The binder covered a patch where a short helix, rich in greasy side chains, lay beside strand residues and a few loops. That surface belonged to a Tox-ART-HYD1 domain-containing protein from Streptosporangiaceae, and the sequence used may be a single domain of it.

Target: MDVTSDPQSGNPGNKYLSSAPRDDYQVFWHYTRFTSMMSILRGLRLYPSLRKRNGRDARYGDGQYVSDIKPGAMSDAQLSYWLVRAPEASGRFTHYVGINVAELEIIQGREHVFVIPGREALDLTGRVVSWGANDDPIPPGGVAPRFS

Starting minibinder, 94 residues: MKRKLTKIERRVEKMDEIMEELAEEVYESDSSSSSSSSSEGSEEARREIERLINRALSIAIRFRLSGSDDESVLKEIEEVIKDMKKAFRELKKQ

Predicted starting complex, target first:
């Protein structure tokens, strides 16, 4: 595996965590608004944030942005602070999609902010673990009990 | 696939269309601050519509993953379509 010596691209010397995380523990959450959550679930596809289109939404490179903050652990305002660090967009983080990222490259940009690098949509087939409102989260294991 | 699953696939597409219409009616651009809205009943109506849409999403995802064409899945689809159409009519009465 070739190591790029690009110190400006994020974590030093490595674009993902030093060891592959365990499958059962590799759930990260994409926070968004309801209509976007609906679109993501209808298509089972998560489109990347691209730096040249909206650089503030892609501060750590092109890719899908996810968090380790569990649904219900923080309010919309707290999520806005931690996820975008700019004051404001409390209405952007009202809902979530829980994604099993096992075997995917994932890079930590900063505390609570992770990126699955890439320029293409992420296929979520078989990866959706749960979804819902941040203020009324559904327990792990999906939205419906028959969702396996 | 062009045979038996065509009917179920068409009903899933119809379910998707109604979901989108319902969400558009309730959320509009999602840029307006409805948190400053004073209506508690409006928030409850939104939550009920979200539950209906989540039910429809759950059925659609299950169908895509399994490909099941059981009559029970079609019945679930028809019931959720009926419920969503009723909710849509209730929204339009306002």
């Amino acid at each position: 595996m070739d190591v790029t010596s690009d110190p400006q691209s994020g974590n030093p010397g490595n674009k993902y965590l030093s060891s592959a995380p365990r499958d059962d523990y590799q759930v990260f959450w994409h926070y968004t608004r309801f209509t976007s959550m609906m679109s993501i679930l209808r298509g089972l596809r998560l489109y990347p944030s691209l730096r040249k289109r909206n650089g503030r939404d892609a501060r750590y490179g092109d890719g899908q942005y996810v968090s380790d903050i569990k649904p219900g652990a923080m309010s919309d305002a707290q999520l806005s602070y931690w996820l975008v660090r700019a004051p404001e967009a409390s209405g952007r983080f009202t809902h979530y999609v829980g994604i099993n990222v096992a075997e995917l490259e994932i890079i930590q940009g900063r505390e609570h902010v992770f990126v699955i690098p890439g320029r293409e949509a992420l296929d979520l087939t078989g990866r959706v673990v749960s979804w819902g409102a941040n203020d009324d989260p559904i327990p792990p294991g999906g939205v419906a009990p028959r969702f396996s | 696939m062009k045979r038996k699953l065509t009917k179920i696939e068409r009903r899933v597409e119809k379910m998707d269309e109604i979901m989108e219409e319902l969400a558009e009616e309730v959320y509009e651009s999602d840029s307006s601050s409805s948190s400053s809205s004073s209506s508690e009943g409006s928030e409850e109506a939104r939550r009920e519509i979200e539950r209906l849409i989540n039910r429809a999403l759950s059925i659609a995802i299950r169908f895509r993953l399994s490909g099941s064409d059981d009559e029970s899945v079609l019945k679930e689809i028809e019931e959720v379509i009926k419920d969503m159409k009723k909710a849509f009519r209730e929204l339009k009465k306002q």

All structures here were computed, and the verdicts come from predicted interface scores, with no affinity measured. Each mutant was made from, and compared with, the best design so far, called the template. Edits always refer to the binder.

At the start, the binder's first helix lay along target F34, T35, M38 and R42. Its second helix shared F34 and M38 and reached on to L41, L44, H95 and W131.

Y27R, D30L, R64H and L65V together were predicted to be severely deleterious. Y27 had rested against target F34 and T35, R64 had hydrogen-bonded to the target's R42 backbone, and L65 had met T125, while D30 had no stable partner. The mutant could not be placed reliably, and no single edit can be blamed.

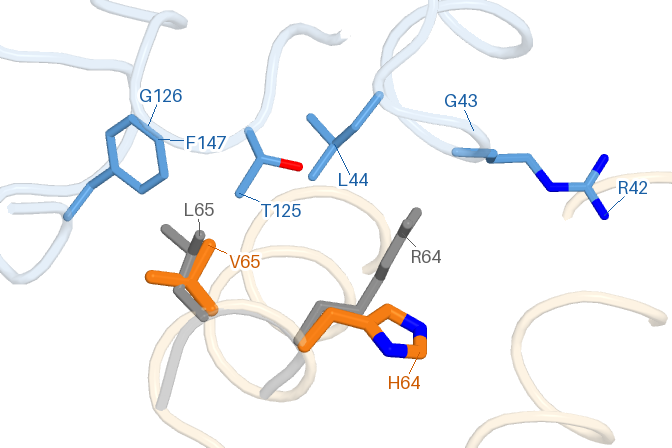
L65V and R64H, laid onto the template's pose near target R42, L44 and T125, with old side chains gray, new ones orange and target residues blue. The close-ups each come from a single predicted structure, whose polar contacts are dashed; the text follows the consensus of the predictions, so the two can differ.

E20D was predicted to be neutral. The shorter acid kept the salt bridge to target R42, and binder L57 gained a contact with that arginine. Either length apparently served, and the template stayed.

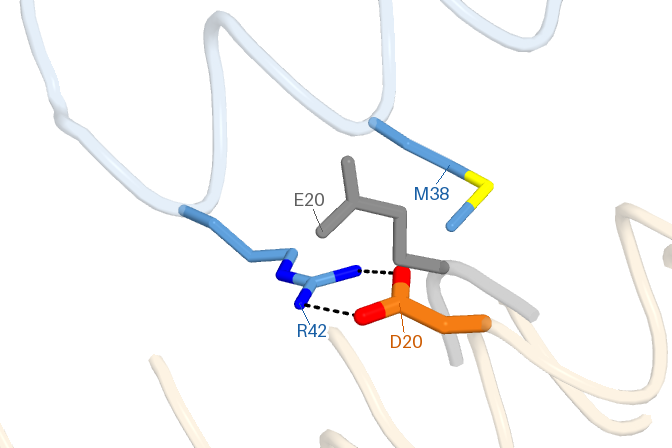
E20D beside target M38 and R42.

The mutant with I8A, S31L, S58A and A60H was superior by the score and became the template. Alanine 60 had made no lasting contact, whereas histidine lay against target R42 and hydrogen-bonded to its backbone. A58 kept the serine's contact with target W131, and binder M19 picked up target M38. Positions 8 and 31 had no steady partners before or after. H60 is a tempting explanation, but the four edits were not separated.

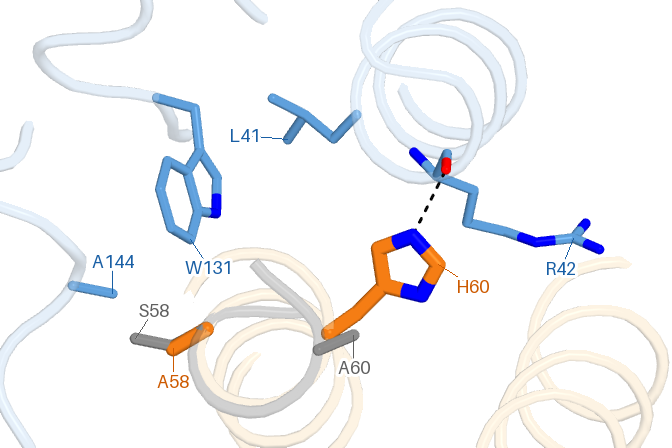
S58A and A60H with target L41, R42 and W131.

Combining E20A, A58N, L65E and E76I was predicted to destabilize the complex. Alanine could not keep E20's salt bridge to target R42. N58 still met target W131, E65 hydrogen-bonded to the G126 backbone, and position 76 stayed off the interface. The binder also shifted, with its I61 gaining target L44 and its L57 losing M38. The new contacts seemingly did not cover the losses.

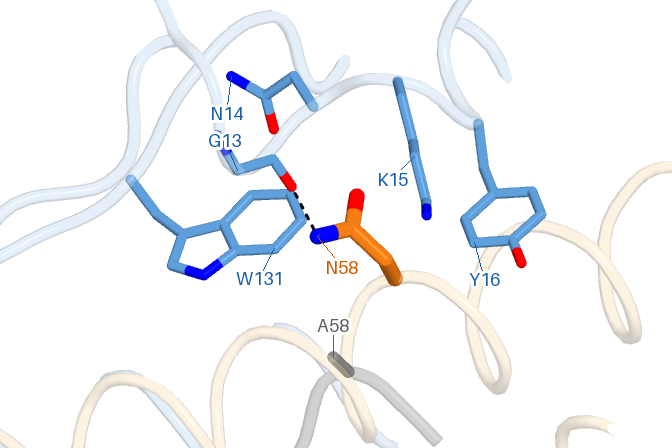
A58N near target W131 and the stretch from G13 to Y16.

L57D was far inferior by the score. The leucine had sat among target M38, L41 and W131, and with aspartate no dependable complex emerged. Burying a charge among nonpolar groups costs it its surrounding water, which probably added to the loss of packing.

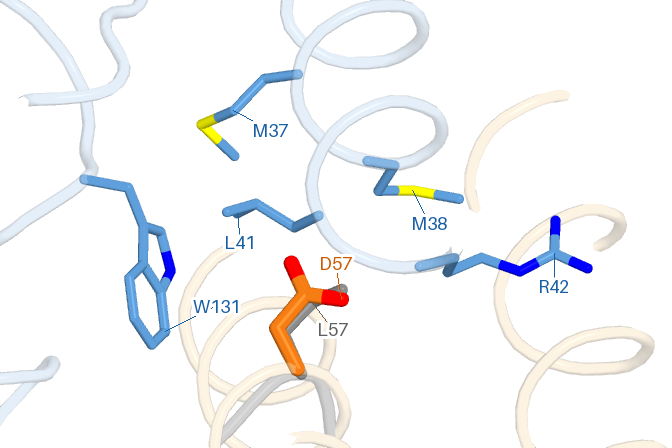
L57D laid onto the template's pose, among target M38, L41 and W131.

N54L was predicted to be strongly deleterious. The asparagine had hydrogen-bonded to target W131, while leucine only grazed F34, M37 and W131. Even in these greasy surroundings, a well-placed polar group seemed worth more than a hydrophobe of similar size.

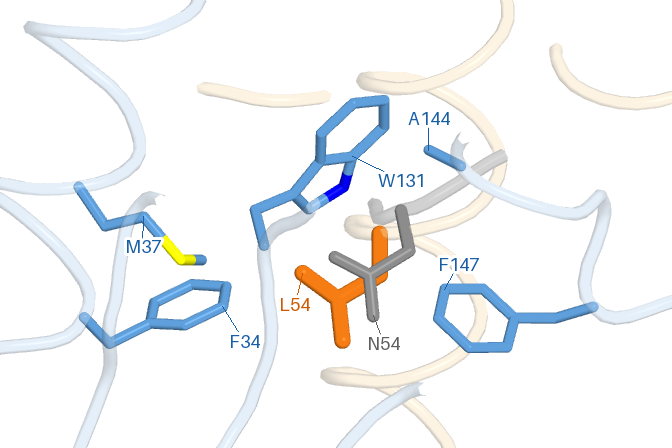
N54L with target F34, M37 and W131.

With D30E, the score was essentially unchanged and the template was kept. Both acids merely brushed target R33, so the extra length produced no salt bridge.

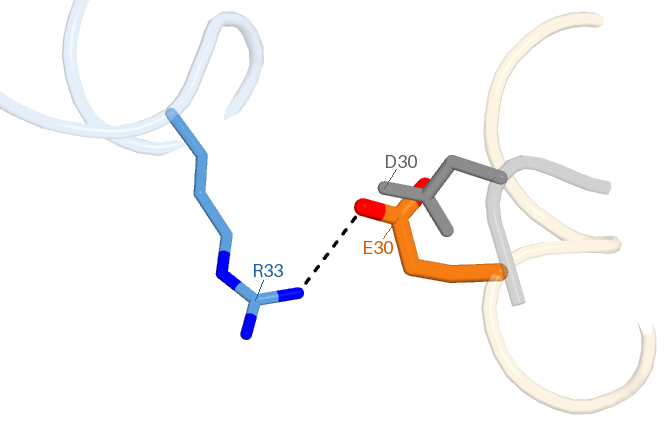
D30E next to target R33.

R64Q was predicted to destabilize the complex. Glutamine still leaned on target L44 but lost the arginine's hydrogen bond to the R42 backbone, and binder D16 lost its salt bridge to R42 as well. Arginine's long reach and several hydrogen-bond donors likely suited this stretch of backbone better.

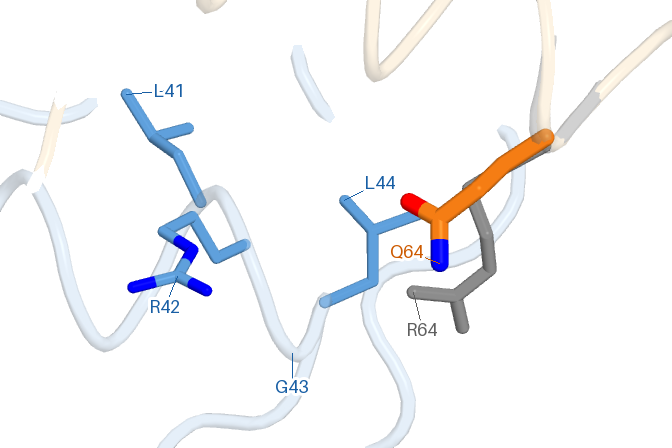
R64Q beside target R42, G43 and L44.

R62H was predicted to be beneficial, and this mutant took over as the template. The arginine had found no consistent partner, but histidine settled against target P145. A flat ring can stack on proline, which may explain the gain from this single edit.

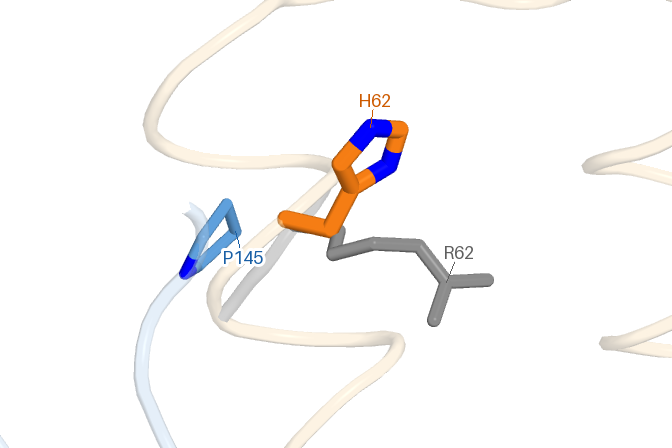
R62H beside target P145.

L31I, I53Y, L57I and L65M made a mutant that was much inferior by the score, with no trustworthy binding arrangement. L31 had been marginal, but I53 had touched target F34 and M38, L57 had met M38, L41 and W131, and L65 had met T125, P145 and F147. All the replacements were largely hydrophobic, which suggests that shape mattered too, though the culprit is unknown.

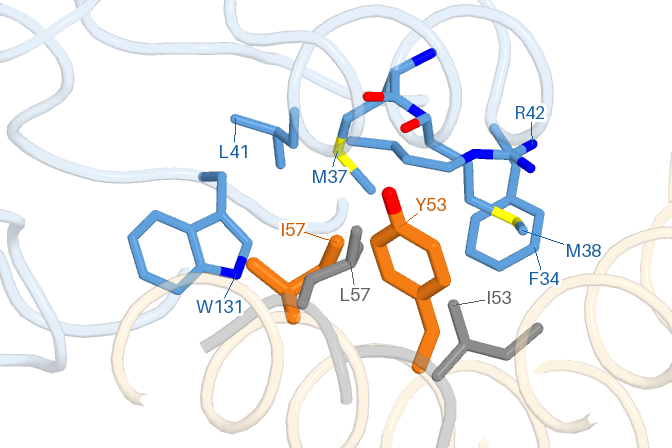
I53Y and L57I with target F34, M38, L41 and W131.

D16Q, M19N, E50D and I61T were jointly predicted to destabilize the complex severely. In the template, D16 touched target R42, M19 lay on M38 and R42, E50 hydrogen-bonded to H95, and I61 sat against L41 and W131. Two hydrophobes became small polar residues, one acid lost its charge and another was shortened. The mutant's placement was too uncertain to show which mattered.

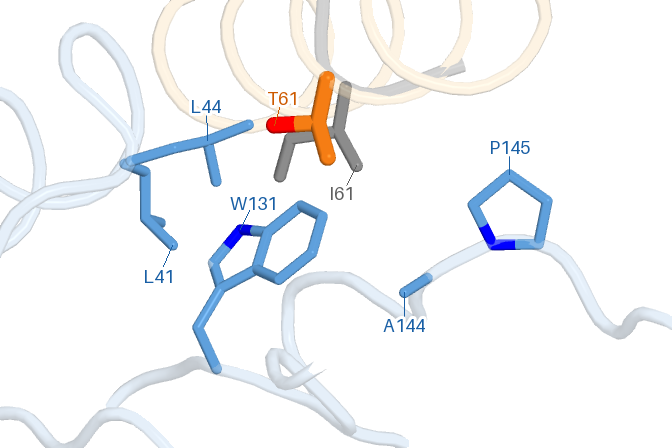
I61T laid onto the template's pose, near target L41, L44 and W131.

The set D16E, Y27F, L31Y and E50Q was predicted to be highly deleterious. E16 formed a salt bridge with target R42, F27 kept F34 but traded T35 for H95, and Y31 had no stable contact. Q50 lost the glutamate's packing against target F34 and its hydrogen bond to H95, and the binder moved. That loss may have contributed, although it was not tested alone.

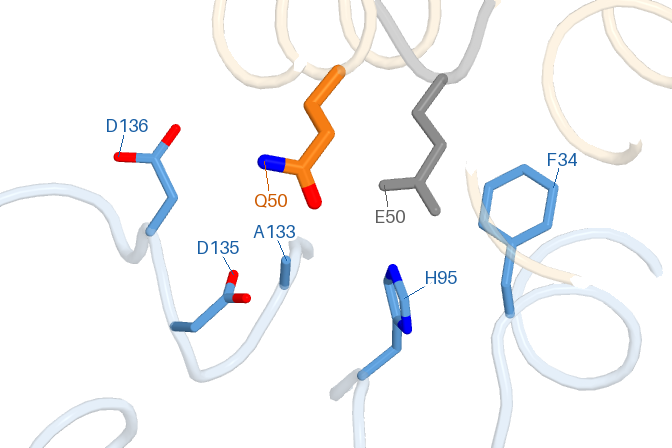
E50Q near target F34, H95 and D135.

By the score, R46F was far inferior. Neither arginine nor phenylalanine held a steady contact with the target, although binder E50 lost its contact with target F34. The contacts do not explain so large a drop.

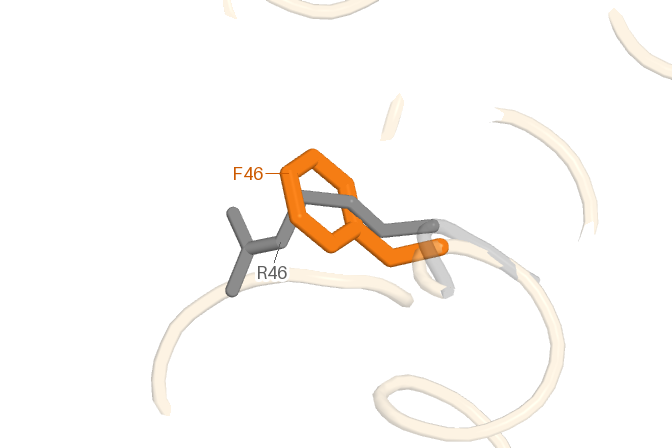
R46F, with the template laid onto the mutant's pose and no target residue close enough to draw.

L57A was predicted to destabilize the complex greatly, and it could not be positioned with confidence. Alanine is too short to bridge target M38, L41 and W131 as leucine did. Since it brought no charge, the result suggests that lost hydrophobic bulk alone was enough to do the damage.

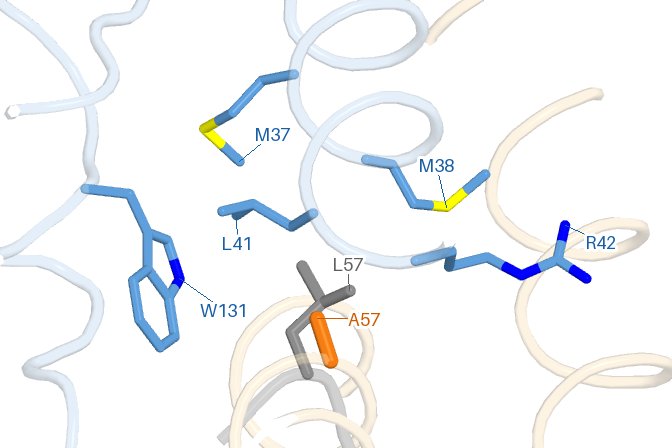
L57A laid onto the template's pose, facing target M38, L41 and W131.

I53L was inferior by the score. Isoleucine had touched both target F34 and M38, while leucine retained only F34. The two are isomers, so the position of the branch probably decided the fit.

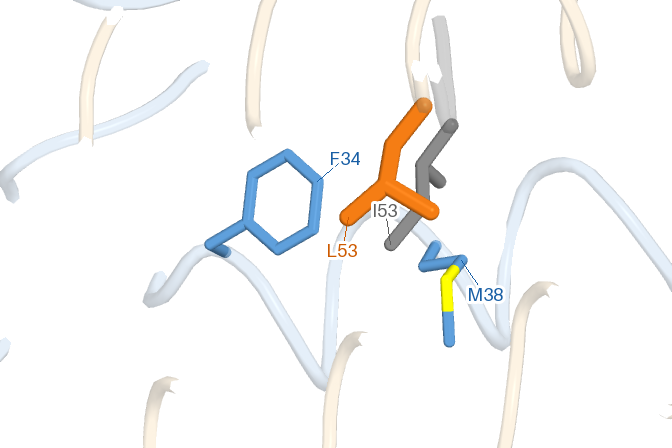
I53L with target F34 and M38.

Y27W was predicted to be deleterious. Tryptophan met target F34 and T35 just as tyrosine had, so the larger ring found no new partner. The contacts leave the decline unexplained.

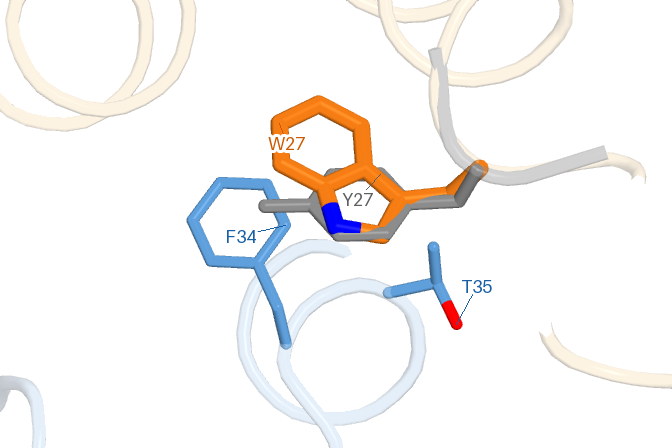
Y27W against target F34 and T35.

H60F was predicted to destabilize the complex. Phenylalanine still lay against target R42 but, lacking ring nitrogens, could not hydrogen-bond to its backbone. Target L44 also exchanged binder R64 for L65 as a partner. Histidine's advantage thus seemed to include its polar chemistry.

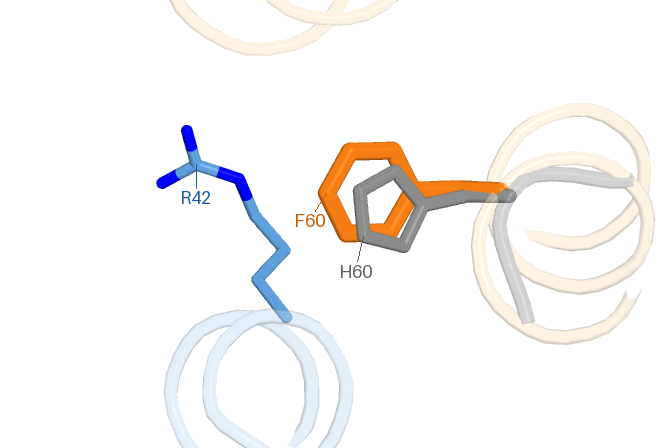
H60F beside target R42, with the template laid onto the mutant's pose.

The best design overall was the R62H mutant, which also carried I8A, S31L, S58A and A60H. It was far superior to the start by the score, and its interface was modelled with confidence.

Final design: MKRKLTKAERRVEKMDEIMEELAEEVYESDLSSSSSSSSEGSEEARREIERLINRALAIHIHFRLSGSDDESVLKEIEEVIKDMKKAFRELKKQ

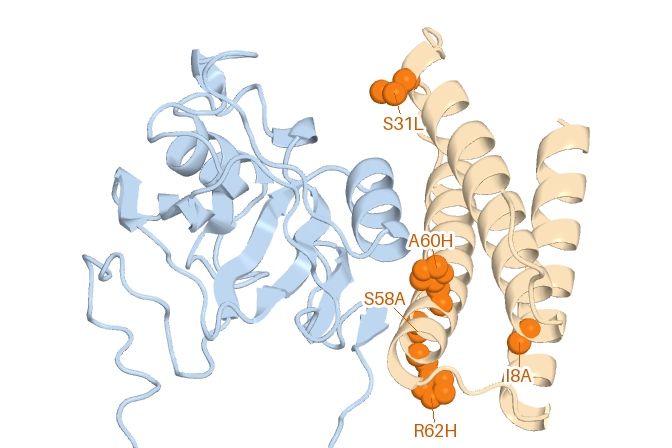
The final complex, with the target pale blue, the binder pale orange and side chains that differ from the start as orange spheres.

For this target, the predictions favored a closely fitted hydrophobic center. Binder L57 spanned target M38, L41 and W131, and I53 suited F34 and M38 better than leucine did. Y27 was preferred to tryptophan against target F34 and T35. Binder M19, A23, A58, I61 and L65 completed the packing, though none was tested alone.

Around that center, the predictions favored specific polar groups: N54 for target W131, and H60 and R64 for the target's R42 backbone. Either acid at binder position 20 paired with the R42 side chain, E50 hydrogen-bonded to target H95, and histidine at 62 added a contact with target P145. They disfavored shrinking or charging L57, replacing N54 or H60 with a hydrophobe, and shortening R64 to glutamine. R46F also warned against assuming that a position without target contacts is free to change.